Student: The target is a DUF4442 domain-containing protein: MPRPAVEPIAPPDRDTLPSRPEVTQQHGYFHAGATSAIADSAGGYAAYTLFPDHTDVLTVEYKINLLAPAVGDHLEAIGTVLKPGRTLTVCQLEVFAHHHTQRKLIATGQQTLIQVTRPTP

The starting nanobody, numbered sequentially along its chain, is: EVQLVESGGGLVQPGRSLTLSCAASGFTFSDYNMGWYRQAPGKQRELVAAIRDDGPYYADSVKGRFTISRDNAKNSIYLQMNSLRPEDTALYYCARPVILGGSRFEKVWGQGTQVTVSS

A model of the two together, with the target as the first chain:
């Protein structure tokens, strides 16, 4: 089932990434590293909604497949938690490129996270 | 300003039901996962239920008795609590997770609504 980003831009910079020279290559495509970074953050965000107060989320692994050129005005990443375990949480990751009014899936992946206890931020 | 306002708490007898509401403002409600947490006296705040893009999640202690729901038109989430037990007594909070950058996360909390289950 798709996870539409209805409008507007997803919250904080890590879920949404505007196009600019620092995160794009010579042809205006987003670097794979930038795409991967917002996917990782989106999965962490989704998993964090399930965690107790005063806990942090750490990624232990992820894999991402780049399905299409990452061209657009900004990227949007969506994380979806599969059934979480006591120790390990697995997320499905999707990244969309927005170009004007068009929204295109450009990456997909899976991520494993662990919950760690933090006494203060 | 982000605000979360819980309501619907009260004193009820064991076995009865309550519905909690959380009204949200100051952000694009439909873009965020949301959750209900509770804090019993002398205990840490624990997750009760979360509602995410992919559907609801429940703590084991409330599965089958509690139902979380969301109404994006009213910028609200709800917690239907059935078959209430004395151990459900707690201050119930609505929360929205937030990304702070650099793999850091926090929650924005409401003020809480008290649920007391007692004869």
């Amino acid at each position: 089932m798709p996870r539409p980003a209805v409008e507007p831009i997803a919250p904080p910079d890590r879920d949404t990434l505007p196009s600019r020279p620092e995160v794009t290559q010579q042809h205006g495509y987003f670097h794979a590293g930038a795409t991967s970074a917002i996917a990782d953050s989106a999965g962490g965000y989704a998993a964090y909604t399930l965690f107790p107060d005063h806990t942090d989320v750490l990624t232990v692994e992820y894999k991402i497949n780049l399905l299409a050129p990452a061209v657009g005005d900004h990227l949007e990443a969506i994380g979806t938690v599969l059934k979480p375990g006591r120790t390990l949480t697995v997320c499905q990751l999707e990244v969309f490129a927005h170009h004007h009014t068009q929204r295109k899936l450009i990456a997909t992946g899976q991520q494993t996270l662990i919950q760690v206890t933090r006494p203060t931020p | 300003e982000v605000q979360l306002v819980e309501s619907g708490g009260g004193l009820v007898q064991p076995g009865r039901s309550l519905t909690l509401s959380c009204a949200a403002s100051g952000f694009t409600f439909s873009d965020y996962n949301m959750g209900w947490y509770r804090q019993a006296p002398g205990k840490q705040r624990e997750l009760v239920a979360a509602i995410r893009d992919d559907g609801p999640y429940y703590a084991d202690s409330v599965k089958g008795r509690f139902t979380i729901s969301r109404d994006n038109a009213k910028n609200s989430i709800y917690l239907q609590m059935n078959s209430l037990r004395p151990e459900d007594t707690a201050l119930y909070y609505c929360a929205r997770p937030v990304i702070l950058g650099g793999s850091r996360f926090e929650k924005v909390w409401g003020q809480g609504t008290q649920v007391t289950v007692s004869s």

Tutor: Every structure and binding outcome here is a prediction, with no experimental measurement behind it.

Student: The first step changes lysine 107 to glutamate in the binder's CDR3. The lysine rests against target Tyr48 and hydrogen-bonds to the backbone of target Phe51. Is that bad news for binding?

Tutor: Yes, the prediction is bad news, so the starting design remains the incumbent. The variant has no reliable pose. Glutamate cannot donate lysine's hydrogen bond, which may explain the loss.

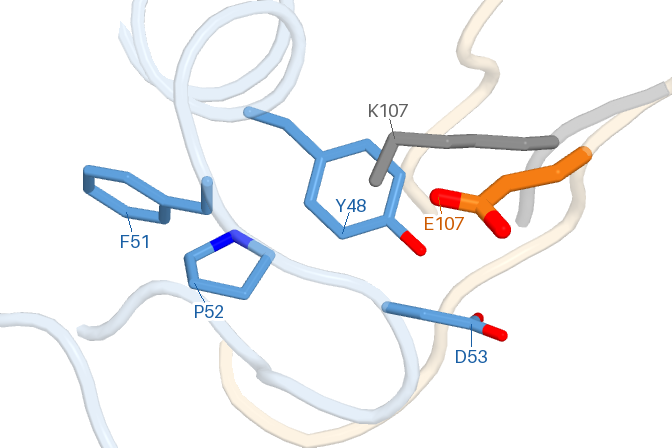
Lysine 107 to glutamate, overlaid on the earlier pose, with the old side chain gray, the new one orange, and target residues including Tyr48 and Phe51 blue. Only one of the repeated predictions is pictured each time, with dashes for its possible hydrogen bonds; the description keeps to bonds found in a majority of the models.

Student: Binder Ile99, in CDR3, touches target Pro12 and Tyr45. True or false: isoleucine 99 to proline would outperform the incumbent.

Tutor: True, it is predicted to, and it becomes the incumbent. Proline keeps only the Tyr45 contact, so the benefit may come from stiffening the loop.

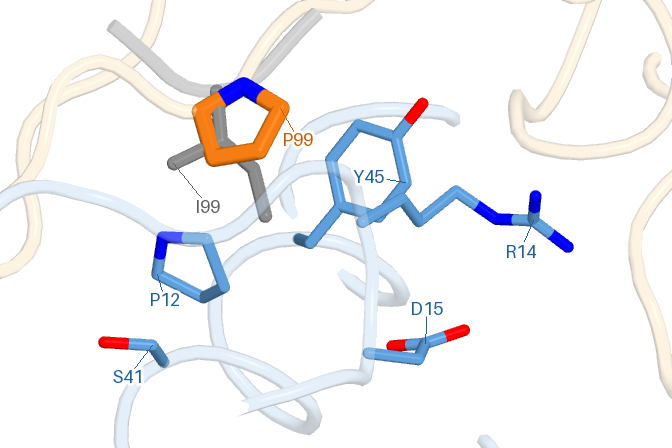
Isoleucine 99 to proline, with target Pro12 and Tyr45.

Student: Neighbouring Leu100 has no steady contact with the target. How does leucine 100 to isoleucine fare?

Tutor: About equally in the prediction, so leucine stays. Isoleucine finds no steady partner either, which probably explains the tie, although binder Arg52 gains a contact with target Leu50.

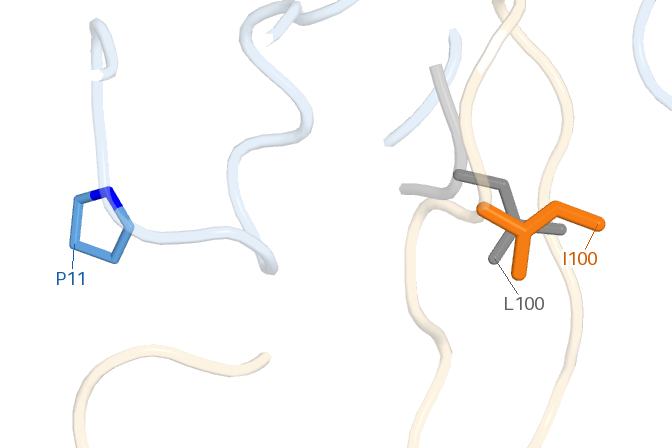
Leucine 100 to isoleucine, with target Pro11.

Student: Next come tyrosine 57 to leucine in CDR2 and proline 97 to leucine in CDR3. Tyr57 touches target Leu50, while Pro97 nestles against target Tyr45, Tyr48 and Thr49, its backbone hydrogen-bonding to Tyr45. Does the variant retain less affinity?

Tutor: Yes, far less predicted affinity, and both substitutions are dropped. No credible pose emerges. Losing an aromatic ring or crowding the proline's site could be responsible, but the effects cannot be separated.

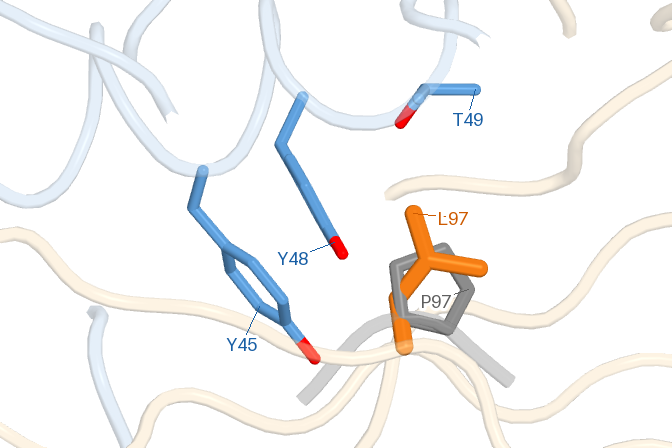
Proline 97 to leucine, with target Tyr45, Tyr48 and Thr49.

Student: Binder Asp31, in CDR1, has no steady partner, and Pro99 touches target Tyr45. Is aspartate 31 to glutamate with proline 99 to tyrosine an upgrade or a downgrade?

Tutor: A large predicted downgrade, with no dependable pose, so neither stays. Replacing the compact proline with a bulky ring is a plausible cause, though it is not isolated.

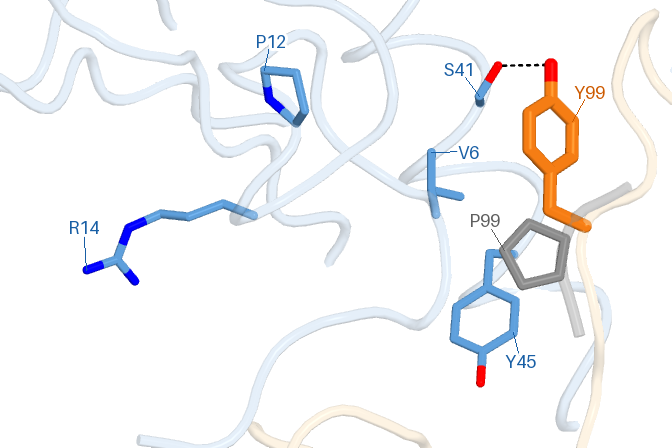
Proline 99 to tyrosine, with target Pro12 and Tyr45.

Student: Binder Arg52, in CDR2, touches target Thr49, and Ser103, in CDR3, grazes target Asp40, Ser41 and Val57. True or false: arginine 52 to valine with serine 103 to asparagine would outperform the incumbent.

Tutor: True, as computed, and both carry forward. Valine sits against target Ala46 and Thr49, while asparagine brushes serine's partners plus target Thr59. A small hydrophobic side chain may suit that helical patch, but neither substitution can take sole credit.

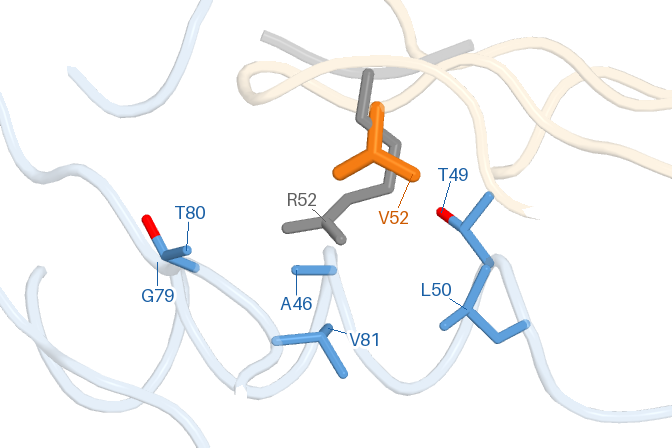
Arginine 52 to valine, with target Ala46 and Thr49.

Student: Binder Phe105, in CDR3, lies against target Gly44, Tyr45, Tyr48 and Val57, and its backbone hydrogen-bonds to target Arg118. How does phenylalanine 105 to glutamine fare?

Tutor: Far worse in the prediction, so phenylalanine stays. There is no trustworthy pose, but a polar amide probably cannot replace a ring on this largely hydrophobic surface.

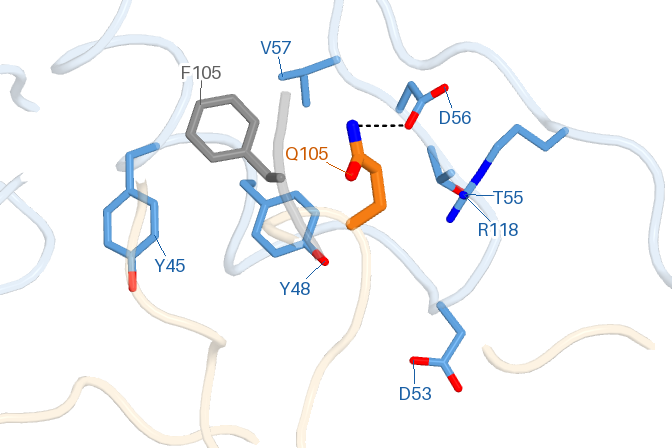
Phenylalanine 105 to glutamine, with target Tyr45, Tyr48 and Val57.

Student: Binder Asp54, in CDR2, touches target Thr80. Does aspartate 54 to histidine leave less affinity?

Tutor: No, predicted affinity is about the same, and aspartate stays. Histidine contacts target Ile78 and Thr80 and hydrogen-bonds to the latter. Binder Val52 loses target Ala46, however, perhaps offsetting the gain.

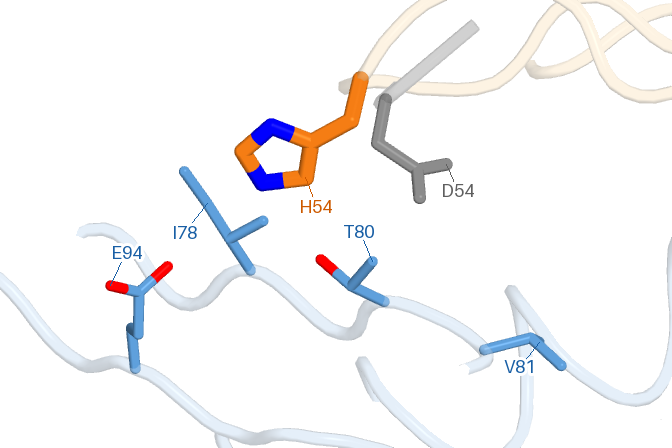
Aspartate 54 to histidine, with target Ile78 and Thr80.

Student: Binder Glu106, in CDR3, only skims target Tyr48. Is glutamate 106 to lysine an upgrade or a downgrade?

Tutor: Neither; it is a predicted sideways move and is not kept. Lysine also just skims Tyr48, suggesting that charge matters little here.

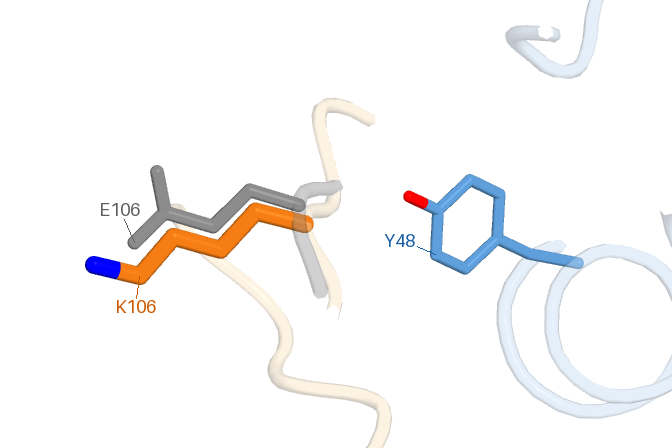
Glutamate 106 to lysine, with target Tyr48.

Student: Binder Gly55, in CDR2, makes no lasting target contact. Does glycine 55 to arginine improve binding?

Tutor: Yes, predicted binding goes up, giving a new incumbent. Arginine lies against target Thr80, while binder Asp54 loses that contact. The long side chain may cover this strand better.

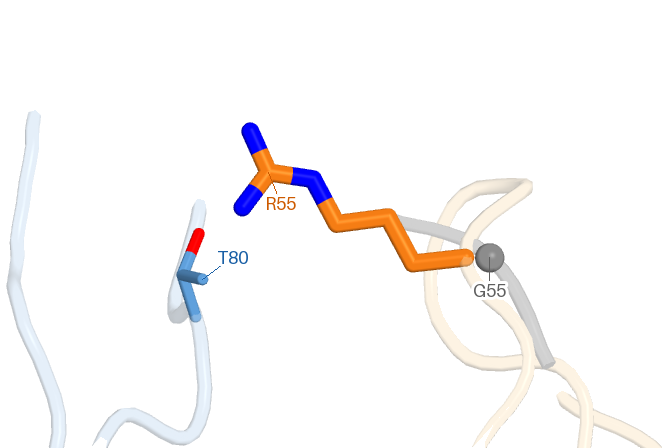
Glycine 55 to arginine, with target Thr80.

Student: Binder Pro97 touches target Tyr45, Tyr48 and Thr49, with a backbone hydrogen bond to Tyr45. Is proline 97 to valine bad news?

Tutor: No, the prediction is neither good nor bad, and proline stays. Valine preserves those contacts, probably because it is similarly compact. Binder Phe105 gains a backbone hydrogen bond to target Tyr48 as binder Lys107 loses one.

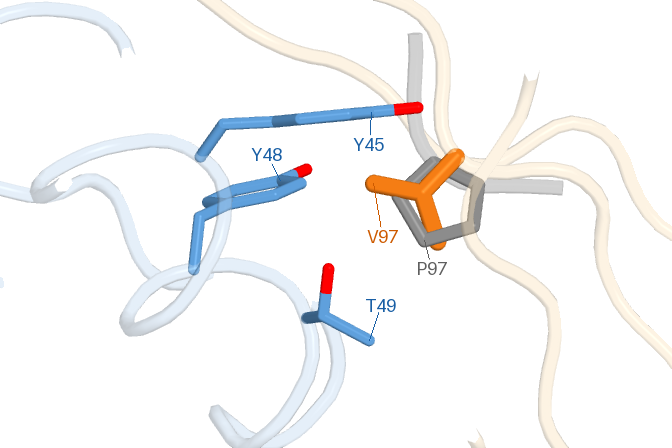
Proline 97 to valine, with target Tyr45, Tyr48 and Thr49.

Student: Binder Phe105 still spans target Gly44, Tyr45, Tyr48 and Val57 and bonds to Arg118. True or false: phenylalanine 105 to valine would outperform the incumbent.

Tutor: False, it is predicted to underperform badly and is dropped. Valine retains only Tyr48, adding a backbone hydrogen bond to it, while binder Gln44 and Lys107 each lose a hydrogen bond. Hydrophobicity without the ring's reach seems insufficient.

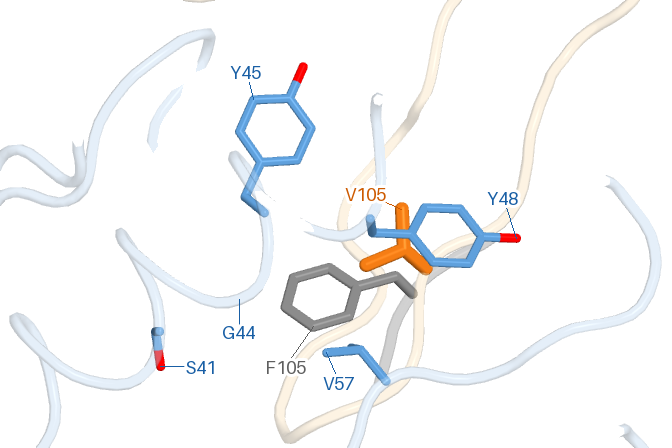
Phenylalanine 105 to valine, with target Gly44, Tyr45, Tyr48 and Val57.

Student: Binder Asn103 now hydrogen-bonds to target Asp40 and Ser41. How does asparagine 103 to arginine fare?

Tutor: About equally, as modelled, so asparagine stays. Arginine lies against Asp40 and forms a salt bridge with it, apparently an even trade for the hydrogen bonds.

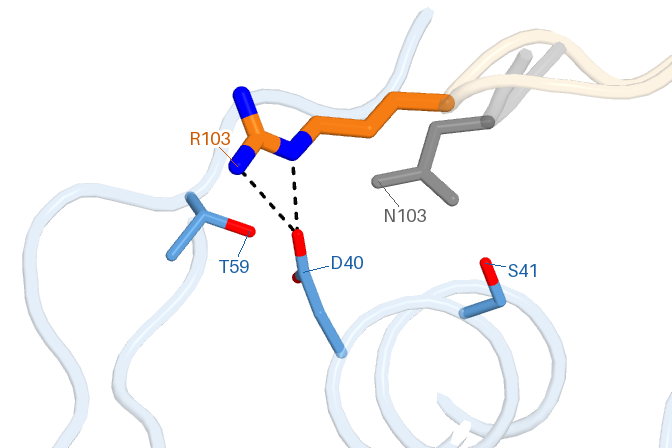
Asparagine 103 to arginine, with target Asp40 and Ser41.

Student: Binder Asp31 now grazes target Asp13. Does aspartate 31 to lysine leave less affinity?

Tutor: No, expected affinity is about the same, and the incumbent stands. Lysine also only grazes Asp13, perhaps too loosely for the opposite charges to help.

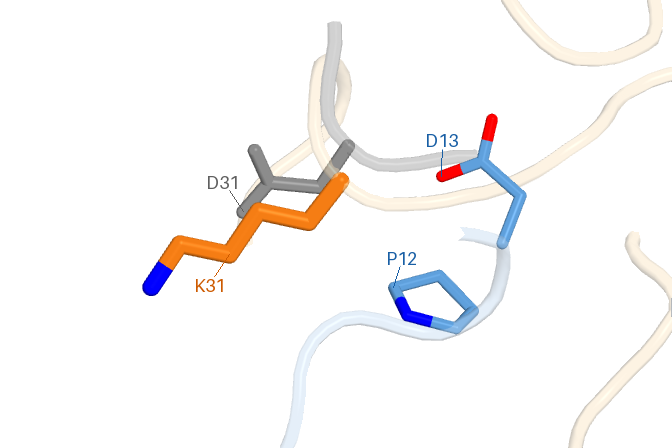
Aspartate 31 to lysine, with target Pro12 and Asp13.

Student: Binder Glu106 skims target Tyr48, while Lys107 lies against that tyrosine and hydrogen-bonds to it and to target Phe51. Is glutamate 106 to methionine with lysine 107 to leucine an upgrade or a downgrade?

Tutor: A steep predicted downgrade, without a reliable pose, so both are dropped. Losing lysine's side-chain hydrogen bonds is the likelier cause, given the earlier single substitutions at these positions, but methionine could contribute.

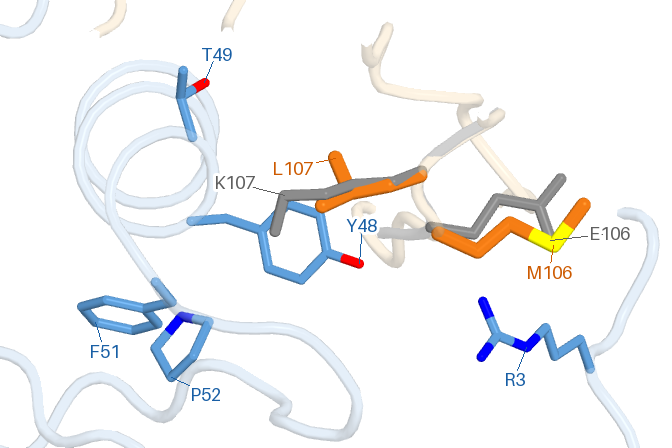
Glutamate 106 to methionine and lysine 107 to leucine, overlaid on the earlier pose, with target Tyr48 and Phe51.

Student: Does phenylalanine 105 to arginine, replacing the ring against target Gly44, Tyr45, Tyr48 and Val57, improve binding?

Tutor: No, predicted binding is far worse, and phenylalanine stays. Arginine keeps only Tyr48 and the backbone bond to target Arg118. The pose shifts, and binder Gln44 and Asn103 lose hydrogen bonds, though Gln44 now touches target His54. A flexible, charged chain seems a poor match for this patch.

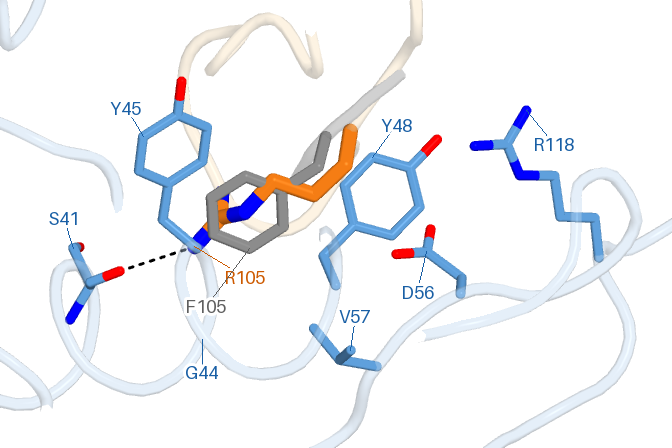
Phenylalanine 105 to arginine, with target Tyr45, Tyr48 and Arg118.

Student: Binder Pro99 touches target Tyr45, and Phe105 covers the patch around target Tyr45 and Tyr48. Is proline 99 to leucine with phenylalanine 105 to glutamate bad news?

Tutor: Yes, very bad news in the prediction, with no convincing pose, and neither is kept. Losing the ring could suffice, judging by its other replacements, but leucine's share is unknown.

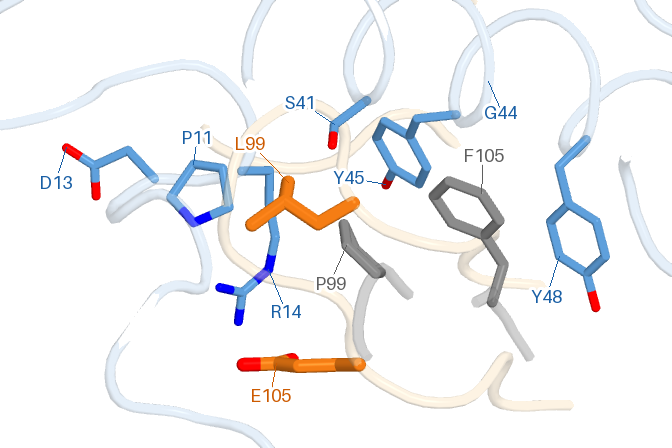
Proline 99 to leucine and phenylalanine 105 to glutamate, overlaid on the earlier pose, with target Tyr45 and Tyr48.

Student: Binder Asp31 grazes target Asp13, and binder Leu100 lacks a steady partner. True or false: aspartate 31 to lysine with leucine 100 to methionine would outperform the incumbent.

Tutor: False, the two are predicted to tie, so the incumbent stays. Methionine finds no steady partner, but lysine forms a salt bridge with Asp13. Binder Glu106 gains another with target Arg118, and binder Phe105 gains a backbone hydrogen bond to target Tyr48. These contacts do not explain the tie.

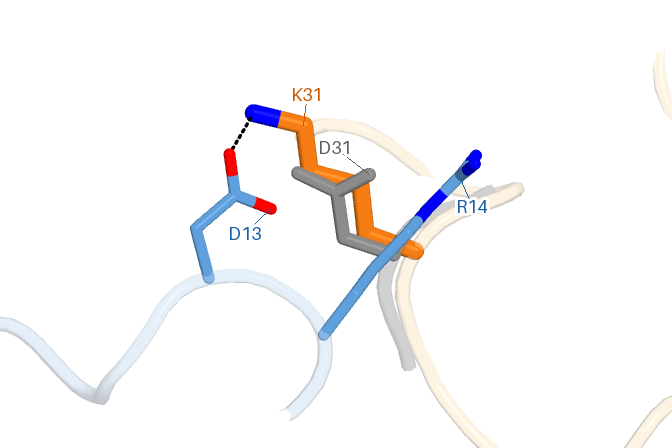
Aspartate 31 to lysine, with target Asp13 and Arg14.

Student: Which design is best overall?

Tutor: The one combining isoleucine 99 to proline, arginine 52 to valine, serine 103 to asparagine and glycine 55 to arginine. It is predicted to bind far better than the start, with moderate confidence in its interface.

Its sequence is: EVQLVESGGGLVQPGRSLTLSCAASGFTFSDYNMGWYRQAPGKQRELVAAIVDDRPYYADSVKGRFTISRDNAKNSIYLQMNSLRPEDTALYYCARPVPLGGNRFEKVWGQGTQVTVSS

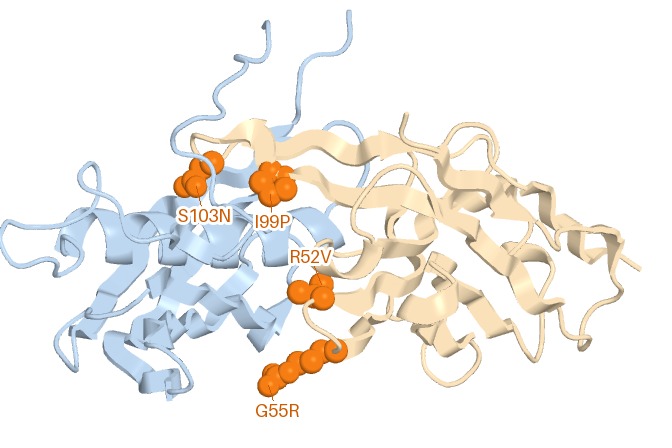
The final complex, with the target pale blue, the binder pale orange and the side chains that differ from the start as orange spheres.

Student: What does this target want from a binder?

Tutor: The predictions favor a CDR3 fitted against the target helix bearing Tyr45, Tyr48 and Thr49. On the binder, that means phenylalanine's ring at 105, lysine at 107 to hydrogen-bond with the target backbone, compact proline or valine at 97, and proline at 99. They also favor arginine at 55, reaching target Thr80, and valine at 52 together with asparagine or arginine at 103, facing target Asp40.

Binder Asn33, Tyr57 and framework residues Tyr37, Gln44, Arg45, Leu47 and Trp109 complete the modelled interface, though none is varied alone. The predictions argue against small, polar or charged replacements at 105 and against losing Lys107. Less certainly, they discourage extra bulk at 97 or 99. Added salt bridges at the edges bring no clear predicted gain.